Mutations in an antibody Fv designed against IscA

Target, the Fe-S cluster assembly iron-binding protein IscA from Negativicutes: MNIIIEPDARNYIMKKNKDKAITVTIARRPGGCCGGGCELQLPSVRLGIDPEKVQIYPKAVVEGINVYYVGDVAQRFKTVSVKLEKLLFLKKLIAAGK

Starting Fv, numbered sequentially along each chain: VH: QVQLKESGPGLVAPSQSLSITCTVSGFSLTDDFHNWVRQPPGKGLEWLGMITGDGNTYYNSALKSRLSISKDNSKSQVFLKMNSLHTDDTARYYCARVDSSKREYWGQGTTLTVSS VL: DIQMTQSPASLSASVGETVTITCRASGNIDDDLAWYQQKQGKSPQLLVYYADKLRDGVPSRFSGSGSGTQYSLKINSLQPEDFGSYYCQHPDEEYSTFGGGTKLEIK

Predicted structure:
């Protein structure tokens, strides 16, 4: 699995989180199947370490960022990109996968 | 129109648990940030925590051991739970959101009194 | 975590006066600062975001300024509806922090 962290996202993580860490998981959304009832599985990112899950997640280091991820992310996506999006007065990390 | 409404128990004894529900109408929860903020009587605002559209949670570090935020997207509800209540937890509790249309909304708040 | 120190805690002023409220962050927040107004018995309302950007519908007599760790909200030519409490906030995904507030009272 290839992890790409865009410059704005990297700077945000380095500034905002003392552990220089993000956690990547799978989010489930409706859609993506004929006939309905199926779910899309997409990467989801949070700032920091999830303390309930850090013990069981694999870790990668990408450009000085500690990336924790659920194993299914590596199995489902060849590339995960992490970007910074701005919403009014909030900044939000977002993830996309291929 | 977008509305947020908090509902909770009003009066609770110390050491018990609080559960407050924020009901959101007019929008989906999947793309938004939902914040919880409280205000003790005559005092300032205190941020409690947040849940993202994807379900990630963040908490005020001083309160993290007692707080839990969750949501039910199908019911358009966000929940705040707080354990081990103390009289200092007496406050008005607000939910607030920022959505993808870049608008900010607050509920009217609900009062919690923690008293023996 | 970033701590926000807001001053003054209370302020008395007359209609028509100009007032300034300040907020200091314990570290650089890169203009990630919001200002809220809260009238008695009401929910807070966003006035300013990103330090100097007014939310739509906020009168131009309000202005935000500052950078780094030092920020200000200026209210020119106070109106009767401007009295109430004001809060700065560093709105952050991981940990959001409010200032202690400023109660603006009519003299």
């Amino acid at each position: 699995m290839n992890i790409i962290i865009e410059p704005d996202a990297r700077n945000y993580i380095m500034k905002k989180n003392k552990d220089k860490a993000i956690t990547v998981t799978i989010a489930r959304r409706p859609g993506g199947c004929c006939g309905g009832g199926c779910e899309l599985q997409l990467p989801s990112v949070r700032l920091g370490i999830d303390p309930e899950k850090v013990q069981i997640y694999p870790k990668a280091v990408v450009e000085g960022i500690n990336v924790y991820y659920v194993g299914d992310v590596a199995q489902r996506f060849k590339t995960v990109s992490v970007k910074l999006e701005k919403l009014l007065f909030l900044k939000k990390l977002i993830a996309a996968g291929k | 129109q977008v509305q947020l409404k908090e509902s909770g128990p009003g009066l609770v004894a110390p050491s018990q648990s609080l559960s407050i529900t924020c009901t959101v109408s007019g929008f989906s929860l999947t793309d938004d940030f939902h914040n919880w903020v409280r205000q003790p009587p005559g005092k300032g605002l205190e941020w409690l925590g947040m849940i993202t559209g994807d379900g990630n949670t963040y908490y005020n570090s001083a309160l993290k051991s007692r707080l839990s935020i969750s949501k039910d997207n199908s019911k358009s509800q966000v929940f705040l739970k707080m354990n081990s209540l103390h009289t200092d937890d007496t406050a008005r509790y607000y939910c607030a959101r920022v959505d993808s249309s870049k608008r900010e909304y607050w509920g009217q708040g609900t009062t919690l009194t923690v008293s023996s | 975590d970033i701590q926000m120190t807001q001053s003054p805690a209370s302020l008395s002023a007359s209609v028509g006066e100009t007032v300034t409220i300040t907020c200091r962050a314990s570290g650089n927040i890169d203009d990630d600062l919001a200002w809220y107004q809260q009238k008695q018995g009401k929910s807070p309302q966003l006035l300013v975001y990103y330090a100097d950007k007014l939310r739509d519908g906020v009168p131009s007599r309000f202005s935000g300024s500052g950078s780094g760790t030092q920020y200000s909200l200026k209210i020119n030519s106070l109106q009767p509806e401007d009295f109430g409490s004001y809060y700065c906030q560093h709105p952050d995904e991981e940990y959001s922090t409010f200032g202690g507030g400023t109660k603006l009272e009519i003299k």

All structures and binding effects here, however plausible, were computed rather than measured.

Trial 1. Histidine was put in place of light-chain Tyr50, which lay against the target's Leu88 and Phe89 and hydrogen-bonded to the Leu88 backbone. The mutant was predicted to stick about as well as the starting design, which remained the current lead. Histidine kept the hydrogen bond but lost the packing, suggesting that the larger ring was dispensable.

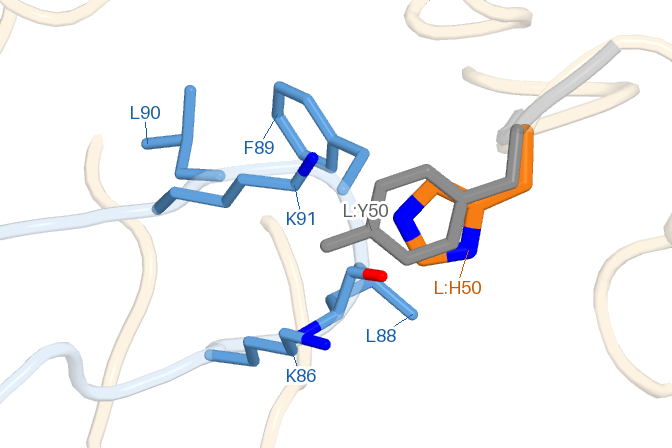
Histidine (orange) in place of light-chain Tyr50 (gray), with target residues (blue) including Leu88 and Phe89. Throughout, dashed lines are the polar contacts of just the one model drawn; a bond that most other predictions lack is treated as absent in the text.

Trial 2. Aspartate went in place of heavy-chain Thr52, which had no steady contact with the target. Predicted affinity rose sharply, and this became the current lead. Asp52 formed a salt bridge with the target's Lys92, as did light-chain Glu93, which also settled against the target's Tyr12. Pairing that lysine with carboxylates from both chains probably explained the gain.

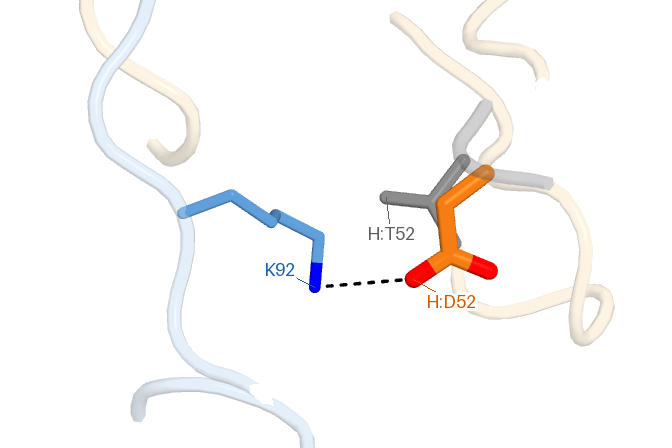
Aspartate in place of heavy-chain Thr52, with target Lys92.

Trial 3. Serine was tried in place of heavy-chain Lys102, which rested on the target's Leu88. In the model, recognition was probably left intact, and the current lead stayed. Serine still touched Leu88 and added a hydrogen bond to its backbone, so neither lysine's length nor its charge seemed necessary.

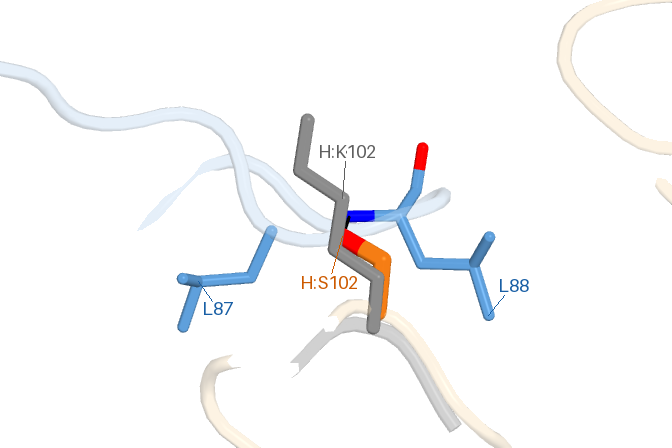
Serine in place of heavy-chain Lys102, with target Leu87 and Leu88.

Trial 4. The same contact with the target's Leu88 was altered by tryptophan in place of heavy-chain Lys102. The variant showed greatly reduced predicted binding and was dropped. Tryptophan packed on Leu87 as well as Leu88, but distant hydrogen bonds to the target's Lys16 and Leu47 disappeared. Where slender lysine and small serine had fitted, the rigid ring may have shifted the whole Fv.

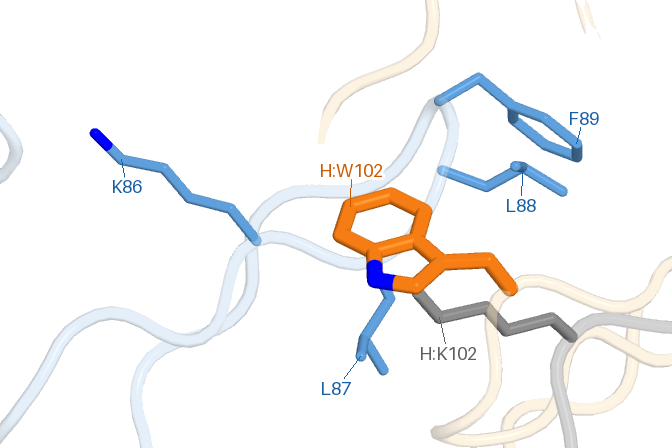
Tryptophan in place of heavy-chain Lys102, with target Lys86 through Phe89.

Trial 5. Glutamate was put in place of light-chain Asn28, which made no lasting target contact. Binding was expected to be neither stronger nor weaker, and the mutation was not kept. Glutamate only grazed the target's Lys15, apparently too loosely for the opposite charges to matter.

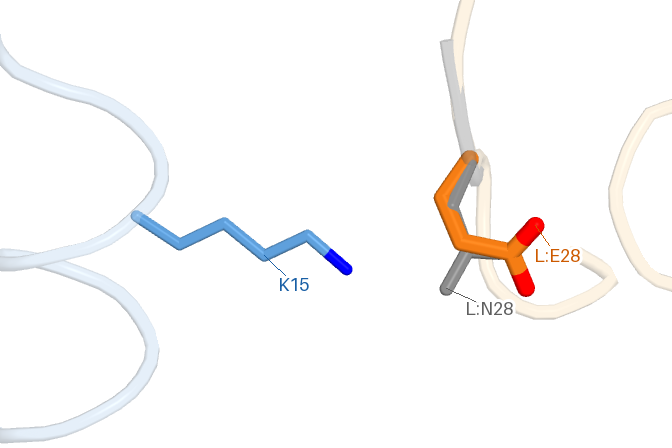
Glutamate in place of light-chain Asn28, with target Lys15.

Trial 6. Tyrosine went in place of heavy-chain Asp31, a salt-bridge partner of the target's Arg29. This Fv was predicted to hold on about as well as the current lead, which was retained. Tyrosine merely brushed Arg29, implying that the lost bridge had been worth little.

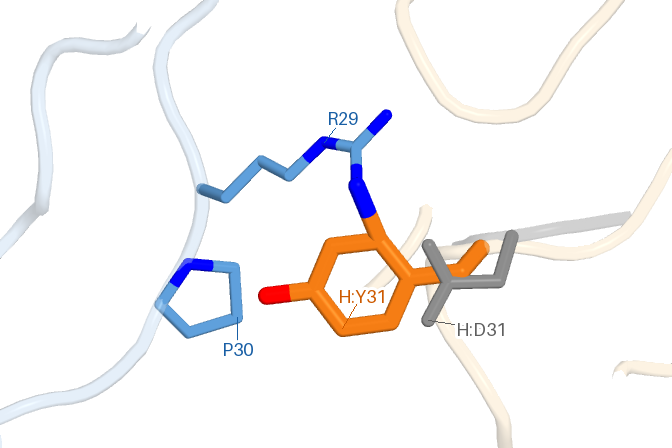
Tyrosine in place of heavy-chain Asp31, with target Arg29 and Pro30.

Trial 7. Tyrosine in place of heavy-chain Asp54 was combined with glutamine in place of light-chain Asp32. On the target, Asp54 had packed on Ala27 and Ser44, hydrogen-bonded to Ser44 and paired with Arg29, while Asp32 had packed and paired with Lys91. Computed affinity held steady, and neither mutation was kept. Both new residues preserved the packing without the polar bonds. Those bonds may have been expendable, or offset by a new hydrogen bond from heavy-chain Lys102 to the target's Lys86 backbone.

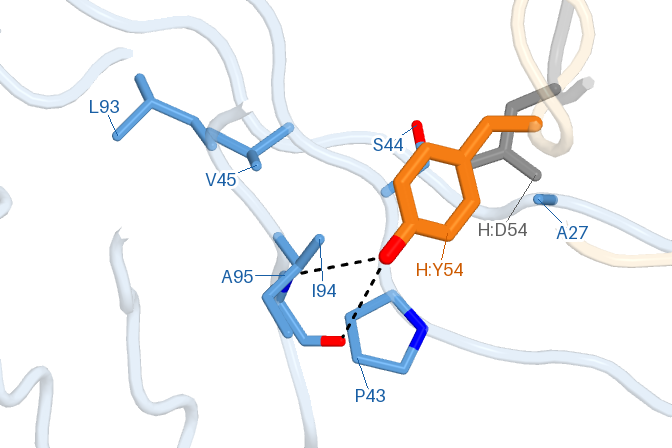
Tyrosine in place of heavy-chain Asp54, with target residues including Ala27 and Ser44.

Trial 8. Glutamate was tried in place of heavy-chain Asp31, which paired with the target's Arg29. The model suggested that recognition was unaffected, and the current lead stayed. Despite keeping the charge, glutamate hardly reached Arg29, a further sign that this bridge contributed little.

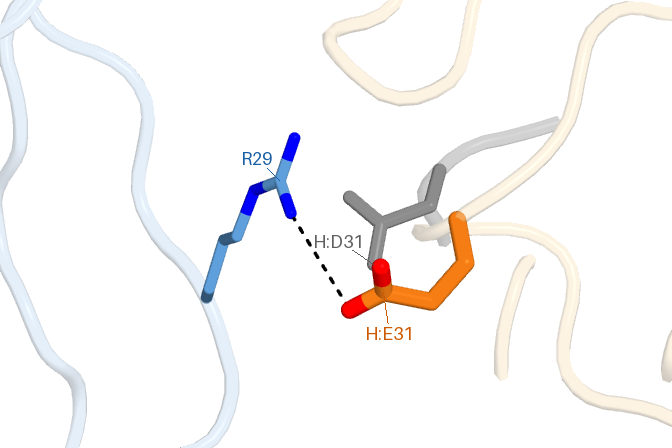
Glutamate in place of heavy-chain Asp31, with target Arg29.

Trial 9. Glutamate was put in place of light-chain Asp32, which lay against the target's Lys91 in a salt bridge. The variant showed improved predicted binding and became the current lead. Glu32 bridged to both Lys91 and the target's helical Lys16. The extra methylene probably let one carboxylate serve both lysines.

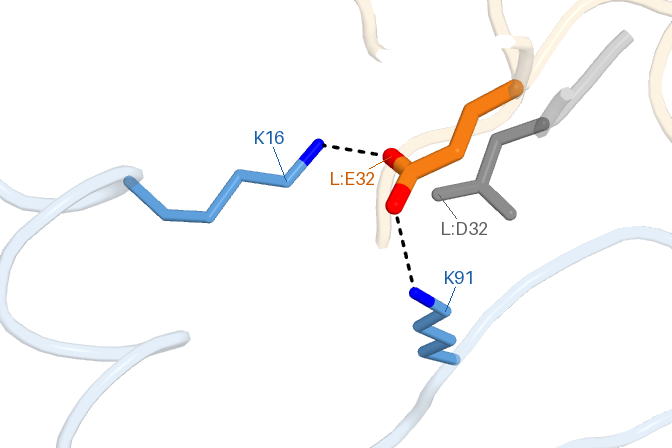
Glutamate in place of light-chain Asp32, with target Lys16 and Lys91.

Trial 10. Glutamine in place of heavy-chain Asp54 came with tyrosine in place of light-chain Gln89. Asp54 had engaged the target's Ala27, Arg29 and Ser44, and Gln89 had skimmed its Phe89. Binding was expected to be weaker, and the pair was dropped. Gln54 kept only the hydrogen bond to Ser44, while Tyr89 packed on Phe89. Lost packing at the first site or crowding at the second could have been responsible.

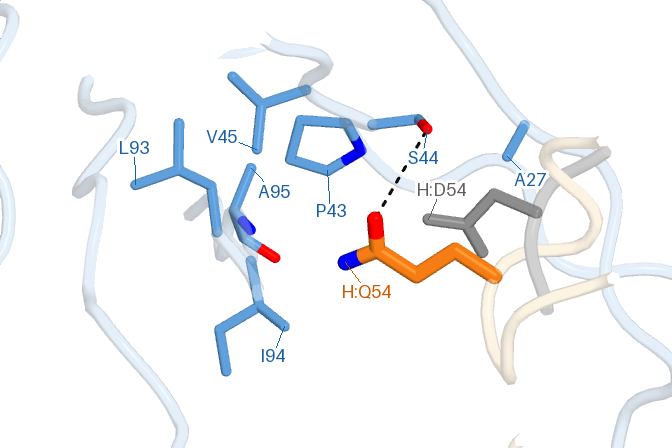
Glutamine in place of heavy-chain Asp54, with target residues including Ala27 and Ser44.

Trial 11. Lysine went in place of light-chain Asp92, which formed a salt bridge with the target's Lys16. The mutant was predicted to stick far less well than the current lead and was discarded. The new lysine lay against Lys16 and hydrogen-bonded to its backbone, while hydrogen bonds from heavy-chain CDR-H2 to the target's Val45 and Leu47 vanished. Trading an ion pair for adjacent positive charges probably unsettled the interface.

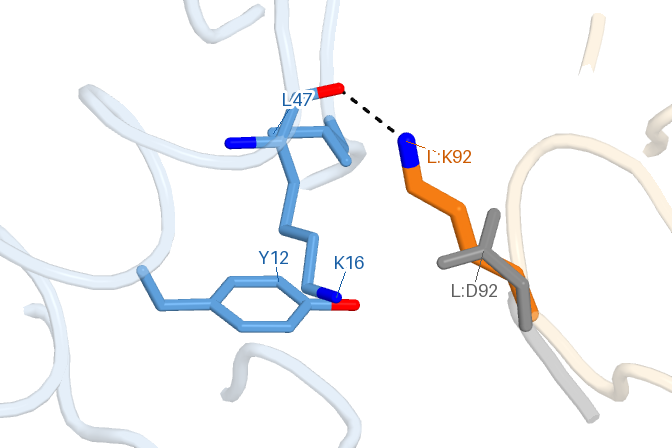
Lysine in place of light-chain Asp92, with target Tyr12, Lys16 and Leu47.

Trial 12. Serine in place of heavy-chain Asp54, which touched the target's Ala27, Arg29 and Ser44, was combined with isoleucine in place of light-chain Glu93. That glutamate had paired with the target's Lys92, packed on Tyr12, Leu47 and Lys92, and hydrogen-bonded to Tyr12 and the Leu93 backbone. Modelled affinity fell steeply, and neither mutation was kept. Serine retained only the bond to Ser44, isoleucine made just glancing contacts, and heavy-chain Asp52 let go of Lys92. Collapse of the network around Lys92 was a plausible cause, though this trial could not separate the mutations.

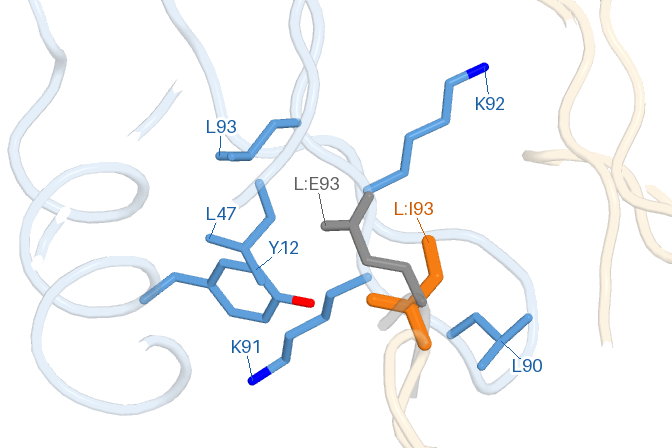
Isoleucine in place of light-chain Glu93, with target residues including Tyr12, Lys92 and Leu93.

Trial 13. Tyrosine was again put in place of heavy-chain Asp31, partner of the target's Arg29, now in the design carrying light-chain Glu32. According to the model, recognition was probably preserved, and the current lead stayed. Tyrosine made no steady contact, and heavy-chain Thr30 lost its backbone hydrogen bond to Arg29, so this edge of the interface appeared forgiving.

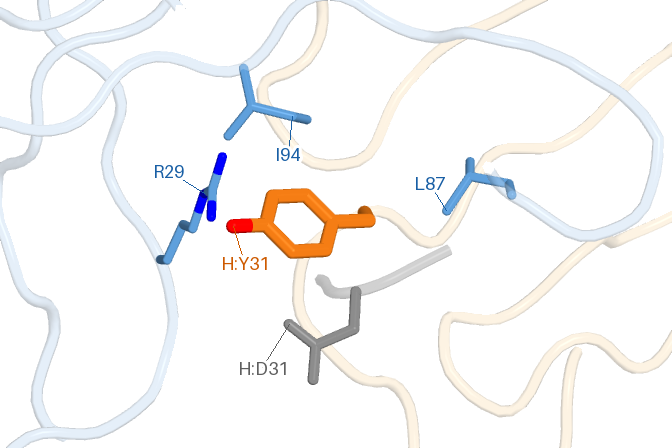
Tyrosine in place of heavy-chain Asp31, with target Arg29, Leu87 and Ile94.

Trial 14. Tyrosine was tried in place of heavy-chain Phe33, which sat against the target's Leu87 and Leu90. The variant showed essentially unchanged predicted binding and was not adopted. The ring stayed on Leu87 and exchanged Leu90 for Lys92, and its hydroxyl bonded to the target's Glu85. The new bond may simply have balanced the lost leucine contact.

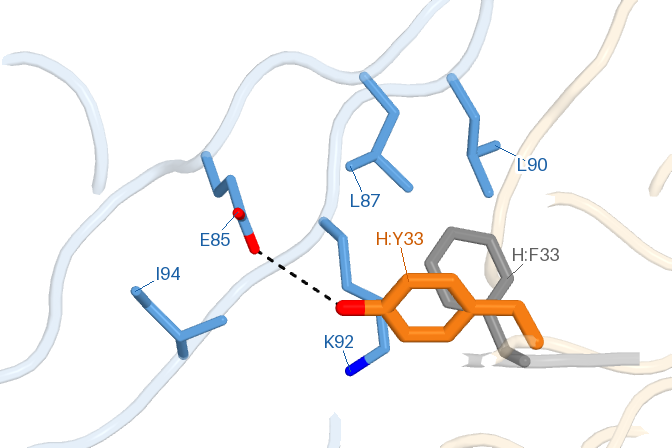
Tyrosine in place of heavy-chain Phe33, with target residues including Glu85, Leu87, Leu90 and Lys92.

Trial 15. Asparagine went in place of heavy-chain Asp54, the residue contacting the target's Ala27, Arg29 and Ser44. No real change in binding strength was expected, and the current lead was retained. Asparagine lost the salt bridge and hydrogen bond but still packed on Ala27 and Ser44, as tyrosine had. Glutamine and serine had lost that packing, hinting that fit mattered more than charge, although both had come with a second mutation.

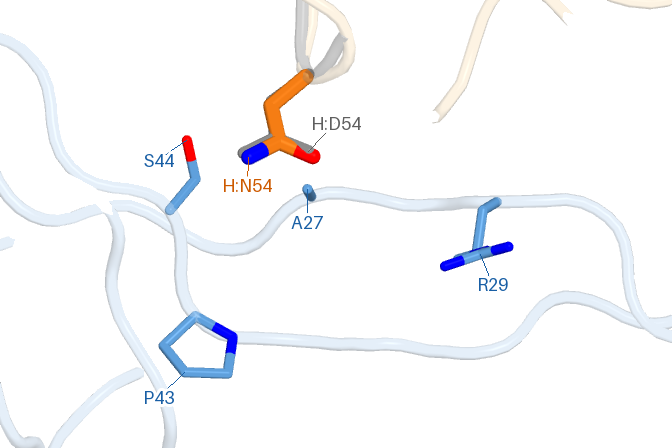
Asparagine in place of heavy-chain Asp54, with target Ala27, Arg29, Pro43 and Ser44.

Trial 16. Isoleucine was put in place of heavy-chain Tyr58, which lay on the target's Arg46 and hydrogen-bonded to its Leu47 backbone. This Fv was predicted to bind less well than the current lead and was dropped. Isoleucine scarcely met Arg46, and heavy-chain Asn56 and Thr57 lost their contacts with it too. A flat aromatic ring probably supported the arginine better than a short, branched side chain could.

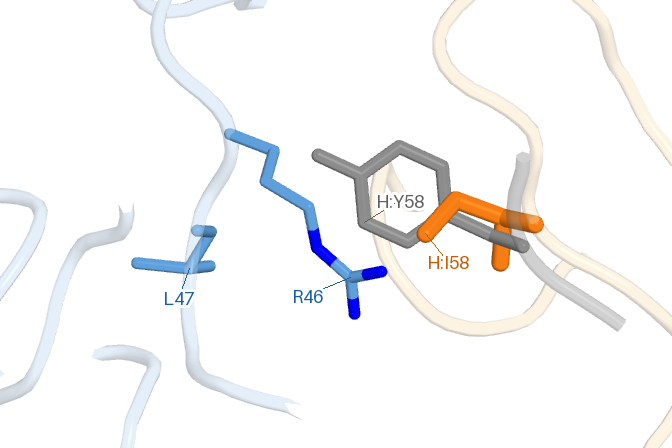
Isoleucine in place of heavy-chain Tyr58, with target Arg46 and Leu47.

Trial 17. Arginine went in place of both heavy-chain Asp31, which paired with the target's Arg29, and light-chain Glu94, which hydrogen-bonded to its Asn17 and packed on its Leu47. Predicted affinity rose, and the double mutant became the current lead. Arg31 formed a salt bridge with the target's Glu85, despite lying near the like-charged Arg29. Arg94 stayed on Leu47 and bonded to the Lys16 backbone. These contacts apparently outweighed lost hydrogen bonds, including that of heavy-chain Tyr58 to Leu47, but neither arginine could be credited alone.

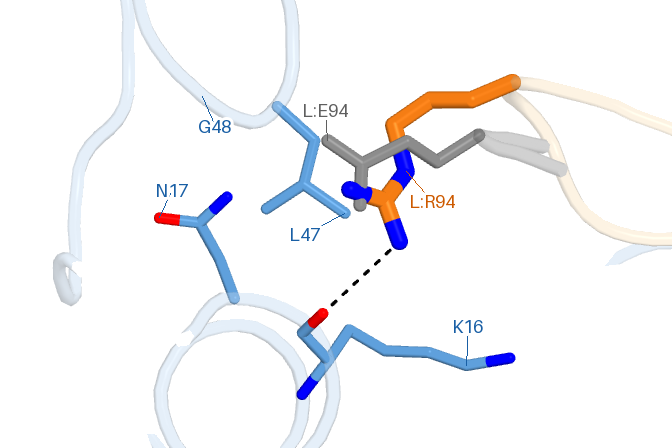
Arginine in place of light-chain Glu94, with target Lys16, Asn17, Leu47 and Gly48.

Trial 18. Glutamine was tried in place of light-chain Glu93, which paired with the target's Lys92, packed on it and Tyr12, and hydrogen-bonded to Tyr12 and the Leu93 backbone. In the model, recognition was probably severely impaired, and the current lead stayed. Glutamine kept the hydrogen bond to Tyr12 and still touched Lys92, but lost the salt bridge, the backbone bond and the packing on Tyr12. Since the side chains were so similar in shape, the carboxylate itself seemed essential, consistent with the isoleucine result.

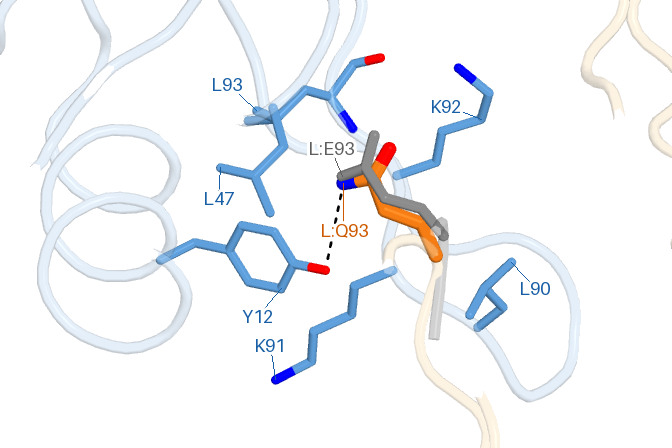
Glutamine in place of light-chain Glu93, with target residues including Tyr12, Lys92 and Leu93.

The best design overall came from trial 17 and carried heavy-chain Arg31 and Asp52 with light-chain Glu32 and Arg94. It had a confidently modelled interface and was predicted to bind far better than the starting Fv.

Final sequence: VH: QVQLKESGPGLVAPSQSLSITCTVSGFSLTRDFHNWVRQPPGKGLEWLGMIDGDGNTYYNSALKSRLSISKDNSKSQVFLKMNSLHTDDTARYYCARVDSSKREYWGQGTTLTVSS VL: DIQMTQSPASLSASVGETVTITCRASGNIDDELAWYQQKQGKSPQLLVYYADKLRDGVPSRFSGSGSGTQYSLKINSLQPEDFGSYYCQHPDERYSTFGGGTKLEIK

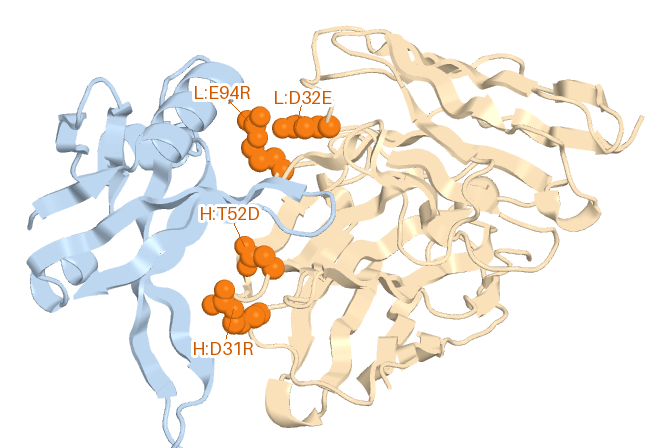
The final complex, with the target pale blue, the Fv pale orange and side chains differing from the start as orange spheres.

Above all, the predictions favored carboxylates placed to reach the target's lysines: heavy-chain Asp52 and light-chain Glu93 at Lys92, light-chain Asp92 at Lys16, and light-chain Glu32 spanning Lys16 and Lys91. Acids near the target's Lys15 or Arg29 counted for little. Arginines at heavy-chain 31 and light-chain 94 were favored as a pair.

The target's hydrophobic stretch from Leu87 to Leu90 remained covered by heavy-chain Phe33 and Val98 and light-chain Leu46, Tyr49, Tyr50 and Pro91, of which only Phe33 and Tyr50 were varied, both tolerating another aromatic ring. The predictions also favored tyrosine at heavy-chain 58 against the target's Arg46, a small or flexible residue at heavy-chain 102 and, more tentatively, a side chain at heavy-chain 54 that packed on the target's Ala27 and Ser44. They argued against neutralizing light-chain Glu93, reversing the charge of light-chain Asp92, removing the ring at heavy-chain 58, or placing tryptophan at heavy-chain 102.